User: What chemical problem does this site on a bacterial glutaredoxin pose for a minibinder?

The target: MSEDARIVVYVTDYCPYCVMAKRLLDARTIPYRVVEIQDDETRQNIVEQTGWRTVPVILLDDELIGGYMELASLDQSGELKKRLESA

The starting binder: SRRELFRALAEIARFALRLAGMEEQAEEMAEMMAGGMISLEDRLEVLKEMYDYFERQPDSEDRRRLLGRLAVSIAQLKRLIAEEEAND

A model of the two together, with the target as the first chain:
Amino acid sequence: MSEDARIVVYVTDYCPYCVMAKRLLDARTIPYRVVEIQDDETRQNIVEQTGWRTVPVILLDDELIGGYMELASLDQSGELKKRLESA
Amino acid sequence: SRRELFRALAEIARFALRLAGMEEQAEEMAEMMAGGMISLEDRLEVLKEMYDYFERQPDSEDRRRLLGRLAVSIAQLKRLIAEEEAND
């Protein structure tokens, strides 16, 4: 697990879309860190801070990407690679 | 057939997500399972996640029905994946 990964994926106990997000990142050999949301208060705080209401919640450099569909769109357009190359 | 399997996966995924209270995501996943650009392996791993979750839930008729359908579809996907690897 990469503790200093730029991508963070927040997940819950039941998260079929998280499976897809992780597989996409793995297929691209992109480092990421998984953070499991363990209670409703933490989940509400994440929603309040990011504006994103579903899981996964995916961040790049602490900025919201969104969920799986948003990650896949950035990947498909080439934008994900571009953002990862700019640090 | 592959098409019949994908339609069955869509219905199973829709049911699994609705049963967990995830209505909006259920329709999205169903569309992906029916004809999206995801791999057989992606489909398999999603079904395994659903199975693992519902296996831990309290017993109910819906749960028993869902787990039964998931087990059949998982077996069918594993066989299809193995067949395609053998033909490479």
């Amino acid at each position: 697990m990469s503790e200093d990964a730029r991508i963070v994926v927040y997940v819950t106990d039941y998260c079929p879309y998280c499976v897809m997000a992780k597989r996409l990142l793995d297929a691209r050999t992109i480092p990421y860190r998984v953070v499991e949301i363990q209670d409703d208060e933490t989940r509400q705080n994440i929603v309040e801070q990011t504006g994103w209401r579903t899981v996964p919640v995916i961040l790049l450099d602490d900025e919201l990407i969104g969920g799986y569909m948003e990650l896949a769109s950035l990947d498909q357009s080439g934008e994900l690679k571009k953002r990862l190359e700019s640090a | 057939s592959r098409r019949e399997l994908f339609r069955a996966l869509a219905e199973i995924a829709r049911f699994a997500l609705r049963l967990a209270g995830m209505e909006e995501q259920a329709e999205e996943m169903a569309e992906m399972m029916a004809g999206g650009m995801i791999s057989l392996e992606d489909r398999l791993e999603v079904l395994k996640e659903m199975y693992d979750y519902f296996e831990r839930q309290p017993d109910s008729e819906d749960r028993r029905r869902l787990l039964g359908r998931l087990a059949v579809s998982i077996a069918q996907l594993k066989r299809l994946i193995a067949e395609e690897e053998a033909n490479d």

Model: The binder has to cover a largely nonpolar patch while satisfying the polar groups in and around it. The target presents Tyr14, Pro16, Tyr17 and Met20, backbone groups available for hydrogen bonds, and the charges of Asp13 and Arg23. Every structure and every effect on binding here is computed, not measured.

User: The first trial gives the binder valine in place of Ala16, tyrosine in place of Glu28, lysine in place of Glu41 and phenylalanine in place of Tyr53. What happens?

Model: It ranks far lower than the start. Tyr28, in helix 2, lies against the target's Tyr17, Tyr68 and Met69 but lacks the glutamate's hydrogen bond to Tyr17. The binder's Leu17 and Ala20 also lose their packing on the target's Tyr14. No single mutation can be blamed.

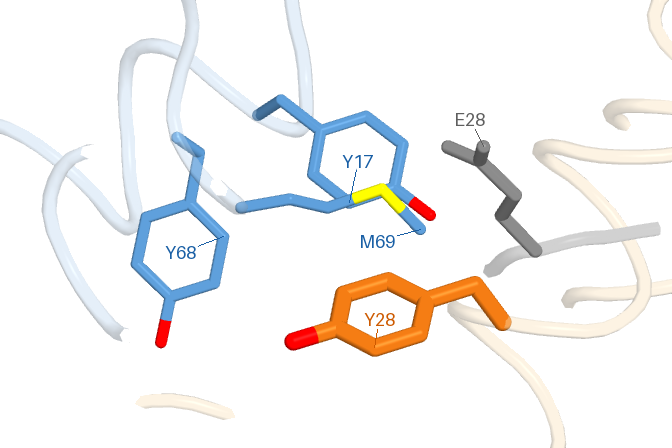
Tyrosine in place of Glu28 beside target Tyr17, Tyr68 and Met69, with the old side chain gray, the new orange and the target blue. In every panel, a dashed line is a polar contact in that particular model; the description keeps to bonds found in a majority of the models.

User: And tyrosine in place of Phe54, in helix 3?

Model: This is computed to be favorable and becomes the running best. The ring actually makes less contact with the target's Tyr14 than before, so the contacts don't explain the gain.

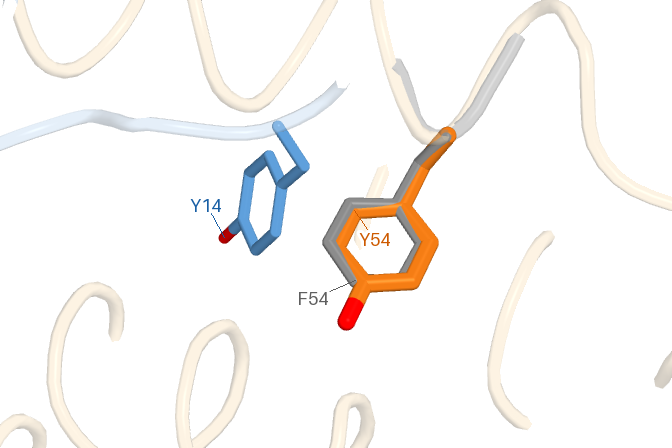
Tyrosine in place of Phe54, near target Tyr14.

User: What about histidine in place of Gln25, valine in place of Met29, asparagine in place of Glu49 and isoleucine in place of Tyr53?

Model: The variant ranks far lower, with no reliable placement on the target. The original residues hydrogen-bonded to the target's Cys15, Tyr17 and Val55 and covered Tyr14 and Pro16. Disturbing so much of helices 2 and 3 together probably leaves too little to anchor the binder.

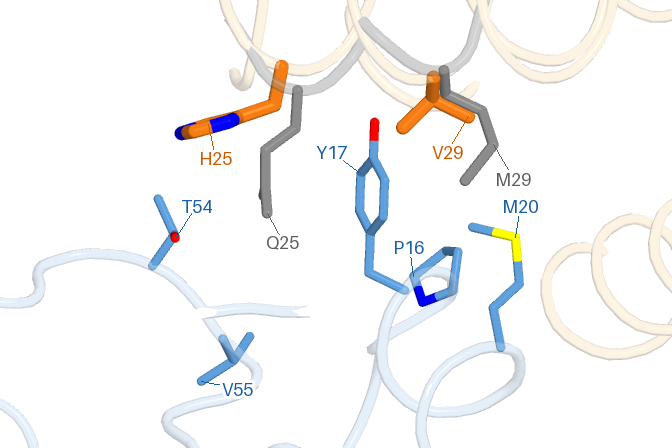
Histidine in place of Gln25 and valine in place of Met29, overlaid on the earlier pose with target Pro16, Tyr17, Met20, Thr54 and Val55.

User: How does glutamine in place of Asp42, in helix 3, fare?

Model: It is computed to be strongly unfavorable. Aspartate forms a salt bridge with the target's Arg23. Neutral glutamine still rests against that arginine and hydrogen-bonds to the backbone of the target's Met20, but this apparently cannot replace the charge pairing.

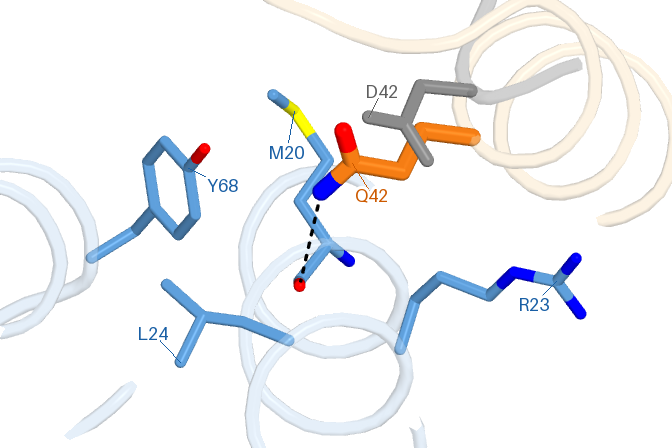
Glutamine in place of Asp42, with target Met20 and Arg23.

User: And tryptophan in place of Met32, in helix 2?

Model: That ranks far below the running best. Methionine fits against the target's Tyr17, Met20 and Met69. Tryptophan trades Tyr17 for Tyr68, and the binder's Glu28 loses its hydrogen bond to Tyr17. The rigid ring may be too bulky here.

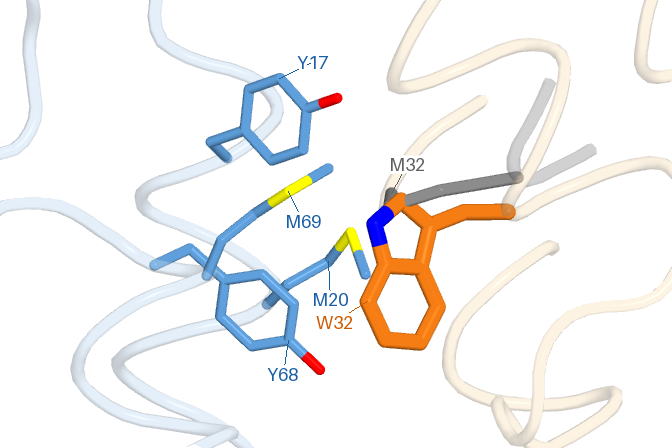
Tryptophan in place of Met32, among target Tyr17, Met20, Tyr68 and Met69.

User: What comes of serine in place of Ala16 with alanine in place of Glu23?

Model: The pair is computed to be roughly neutral and is not kept. Position 16, in helix 1, only grazes the target's Tyr14 either way, and binder position 23 has no lasting contact.

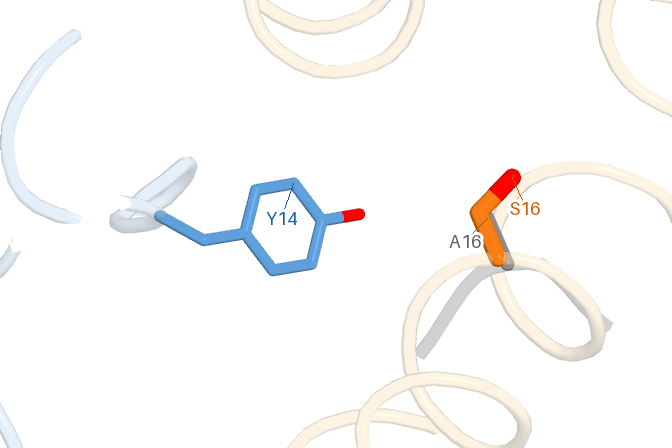
Serine in place of Ala16, near target Tyr14.

User: And tyrosine in place of Phe6 with aspartate in place of Met22?

Model: The ranking hardly moves, so the running best stands. Position 6 makes no stable contact. In the loop, Asp22 gives up most of methionine's packing on the target's Tyr14, suggesting that this contact is dispensable.

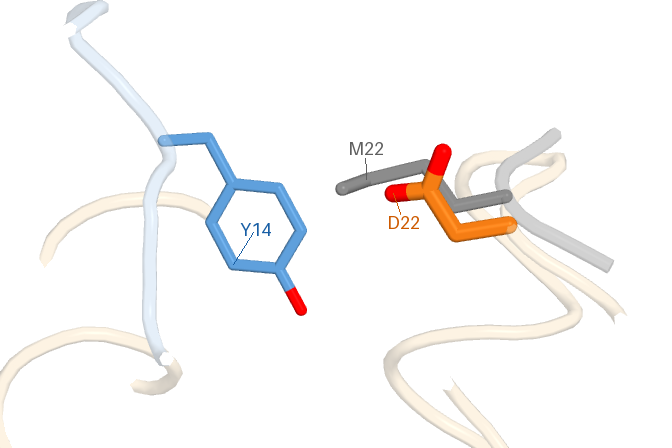
Aspartate in place of Met22, near target Tyr14.

User: Suppose serine in place of Ala16 comes with histidine in place of Glu49?

Model: This ranks higher, and both mutations are carried forward. His49, in helix 3, keeps glutamate's hydrogen bond to the backbone of the target's Cys15 and its packing on Pro16 and Val19, while also reaching Tyr14. Ser16 now hydrogen-bonds to that tyrosine. Serine brought no gain earlier, so the histidine or the combination may be responsible.

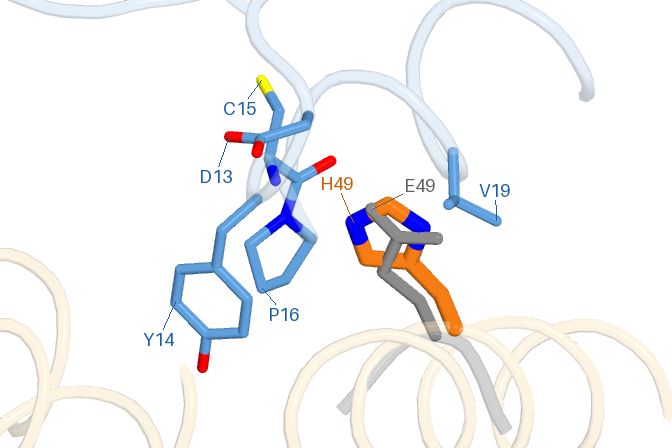
Histidine in place of Glu49, with target Tyr14, Cys15, Pro16 and Val19.

User: What about asparagine in place of Asp42 and phenylalanine in place of Tyr54?

Model: Together they are computed to be very unfavorable, and the binder docks differently. Asn42 leaves the target's Arg23 for the backbone of Asp13 and Tyr14, while Phe54 moves from Tyr14 to Met69. Losing the salt bridge may contribute, but the earlier favorable mutation is also undone.

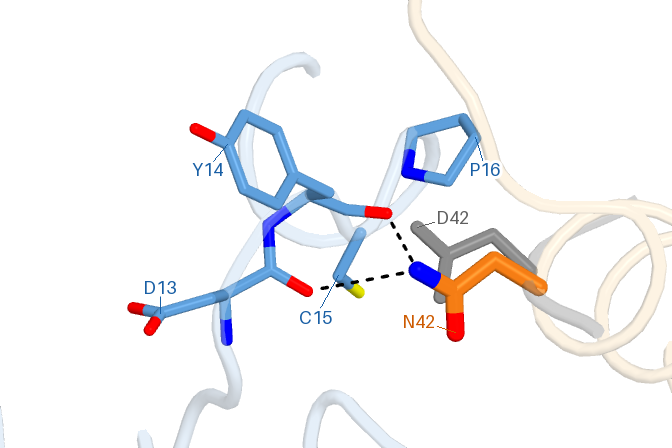
Asparagine in place of Asp42 near target Asp13 and Tyr14, with the old binder overlaid on the new pose.

User: And tryptophan in place of Met22 with valine in place of Tyr53?

Model: The variant ranks lower. Trp22 extends the loop's contact from the target's Tyr14 to Thr54 and Val55. Val53 still meets Tyr14 but lacks the tyrosine's reach to Asp13. Either could account for the drop, which comes despite the loop's wider contact.

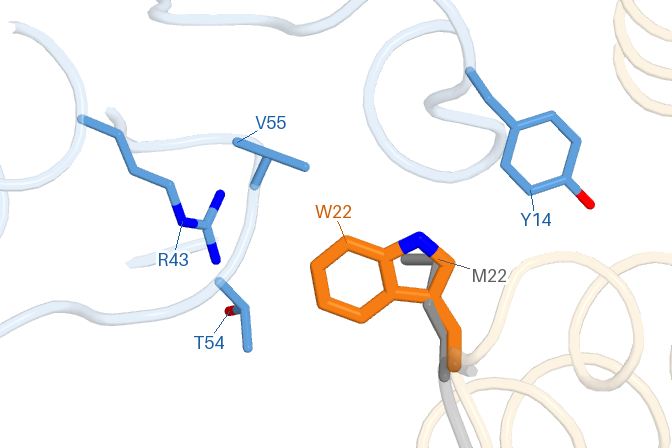
Tryptophan in place of Met22, with target Tyr14, Thr54 and Val55.

User: How about tryptophan in place of Ser16, again with valine in place of Tyr53?

Model: This is computed to be highly unfavorable. Trp16 only brushes the target's Tyr14, losing serine's hydrogen bonds, and Val53 again falls short of Asp13. The binder's Met50 also comes off Tyr14, so the fit around that ring seems to loosen.

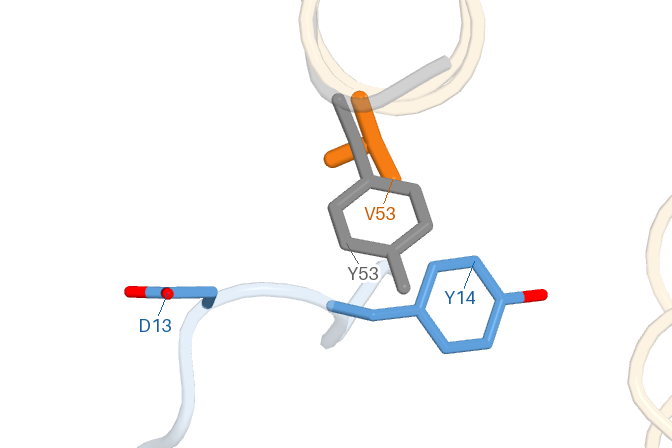
Valine in place of Tyr53, with target Asp13 and Tyr14.

User: And glutamine in place of Met32 with isoleucine in place of His49?

Model: It ranks much lower. Gln32 loses nearly all of methionine's packing, including that on the target's Tyr17 and Met20. Ile49 touches only the target's Val19, and its side chain cannot hydrogen-bond to the Cys15 backbone. The two losses cannot be weighed separately.

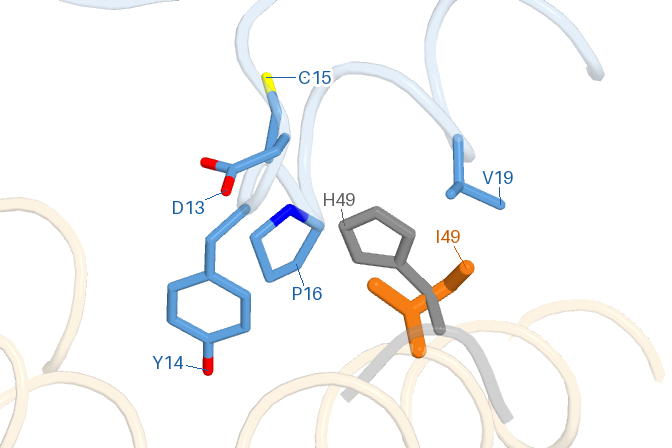
Isoleucine in place of His49, with target Tyr14, Cys15, Pro16 and Val19.

User: What of tyrosine in place of Met29 and glycine in place of Ile38?

Model: The pair falls far lower in the ranking. Tyr29 still covers the target's Pro16 and Tyr17, but neighboring binder residues lose packing, perhaps displaced by its ring. In the loop, Gly38 has no side chain to cover the target's Met20 as isoleucine did.

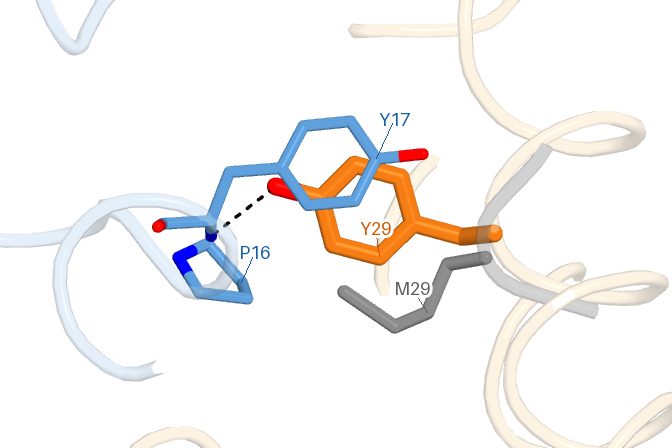
Tyrosine in place of Met29, against target Pro16 and Tyr17.

User: Now take methionine in place of Leu17, aspartate in place of Glu23, glycine in place of Glu28 and arginine in place of Glu85. What happens?

Model: The set is computed to be favorable and becomes the running best. Met17, in helix 1, keeps leucine's packing on the target's Tyr14 and Pro16, reaches Tyr17, and adds a hydrogen bond from its backbone to Tyr14. Gly28 bonds to the target's Tyr17 through its backbone, where glutamate used its side chain. Binder positions 23 and 85 make no persistent contact. The flexible methionine is a plausible contributor, but its effect is not isolated.

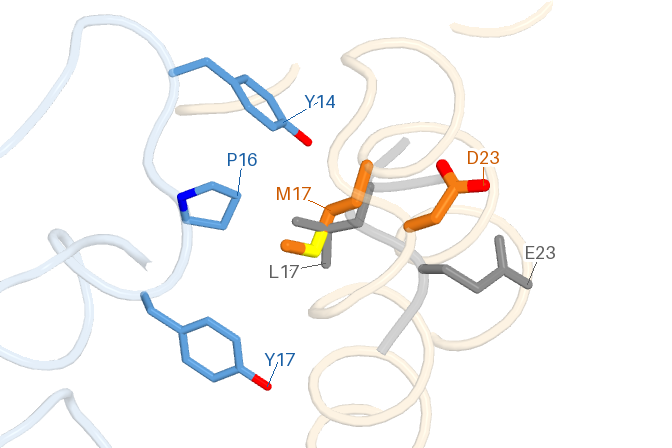
Methionine in place of Leu17 and aspartate in place of Glu23, with target Tyr14, Pro16 and Tyr17.

User: And asparagine in place of Met32?

Model: It ranks about level and is not adopted. Asn32 gives up methionine's broad packing but hydrogen-bonds to the target's Tyr17, while the binder's Met29 picks up contact with the target's Met20. These may compensate, so the position need not be nonpolar in this background.

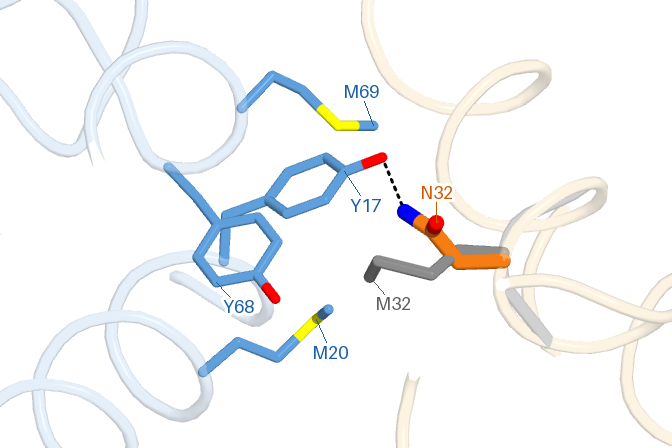
Asparagine in place of Met32, among target Tyr17, Met20, Tyr68 and Met69.

User: What about arginine in place of Met22 with glutamate in place of Gly28?

Model: The computed effect is negligible, leaving the running best unchanged. Arg22 adds hydrogen bonds to the target's Thr12 and the Tyr14 backbone, and Glu28 restores a side-chain bond to Tyr17. However, the binder's Met17 and Met32 lose their packing on that tyrosine, possibly canceling the gains.

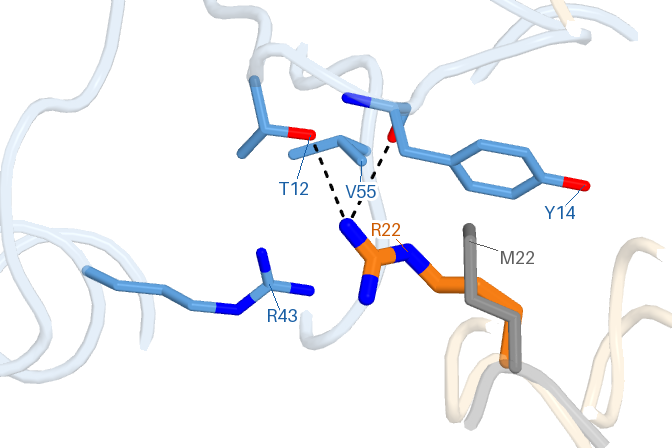
Arginine in place of Met22, with target Thr12 and Tyr14.

User: Which design is best overall?

Model: The one carrying Ser16, Met17, Asp23, Gly28, His49, Tyr54 and Arg85. It ranks far higher than the start, with a confidently predicted interface.

Its sequence: SRRELFRALAEIARFSMRLAGMDEQAEGMAEMMAGGMISLEDRLEVLKHMYDYYERQPDSEDRRRLLGRLAVSIAQLKRLIAEERAND

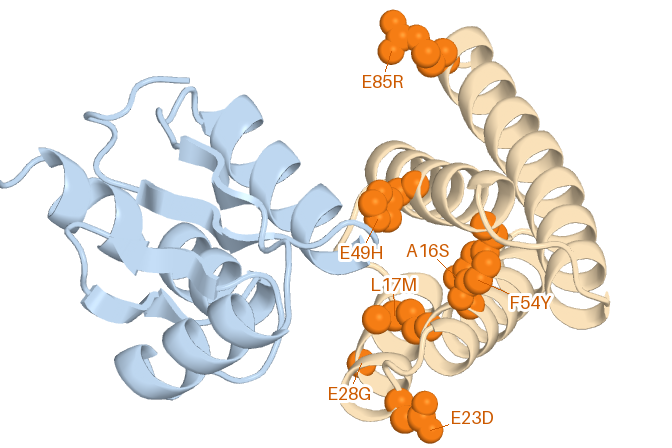
The final complex, with the target pale blue, the binder pale orange and side chains that differ from the start as orange spheres.

User: What does this target want from a binder?

Model: The predictions favor surrounding the target's Tyr14 with a small polar Ser16, flexible Met17 and Met50, and aromatic Tyr53 and Tyr54. They favor a residue at binder position 49, such as histidine, that can hydrogen-bond to the target's Cys15 backbone while covering Pro16. Binder Gln25 and Met29 meet the target's Tyr17, and nonpolar Ile38 and Val46 cover its Met20, though none was tested alone. Position 32 accepts methionine or asparagine, and position 22 appears tolerant.

The clearest things to avoid are neutralizing Asp42, which pairs with the target's Arg23, and putting tryptophan at position 32. Bulk at position 16 and replacing Tyr53 also look unfavorable, though only as parts of combined mutations.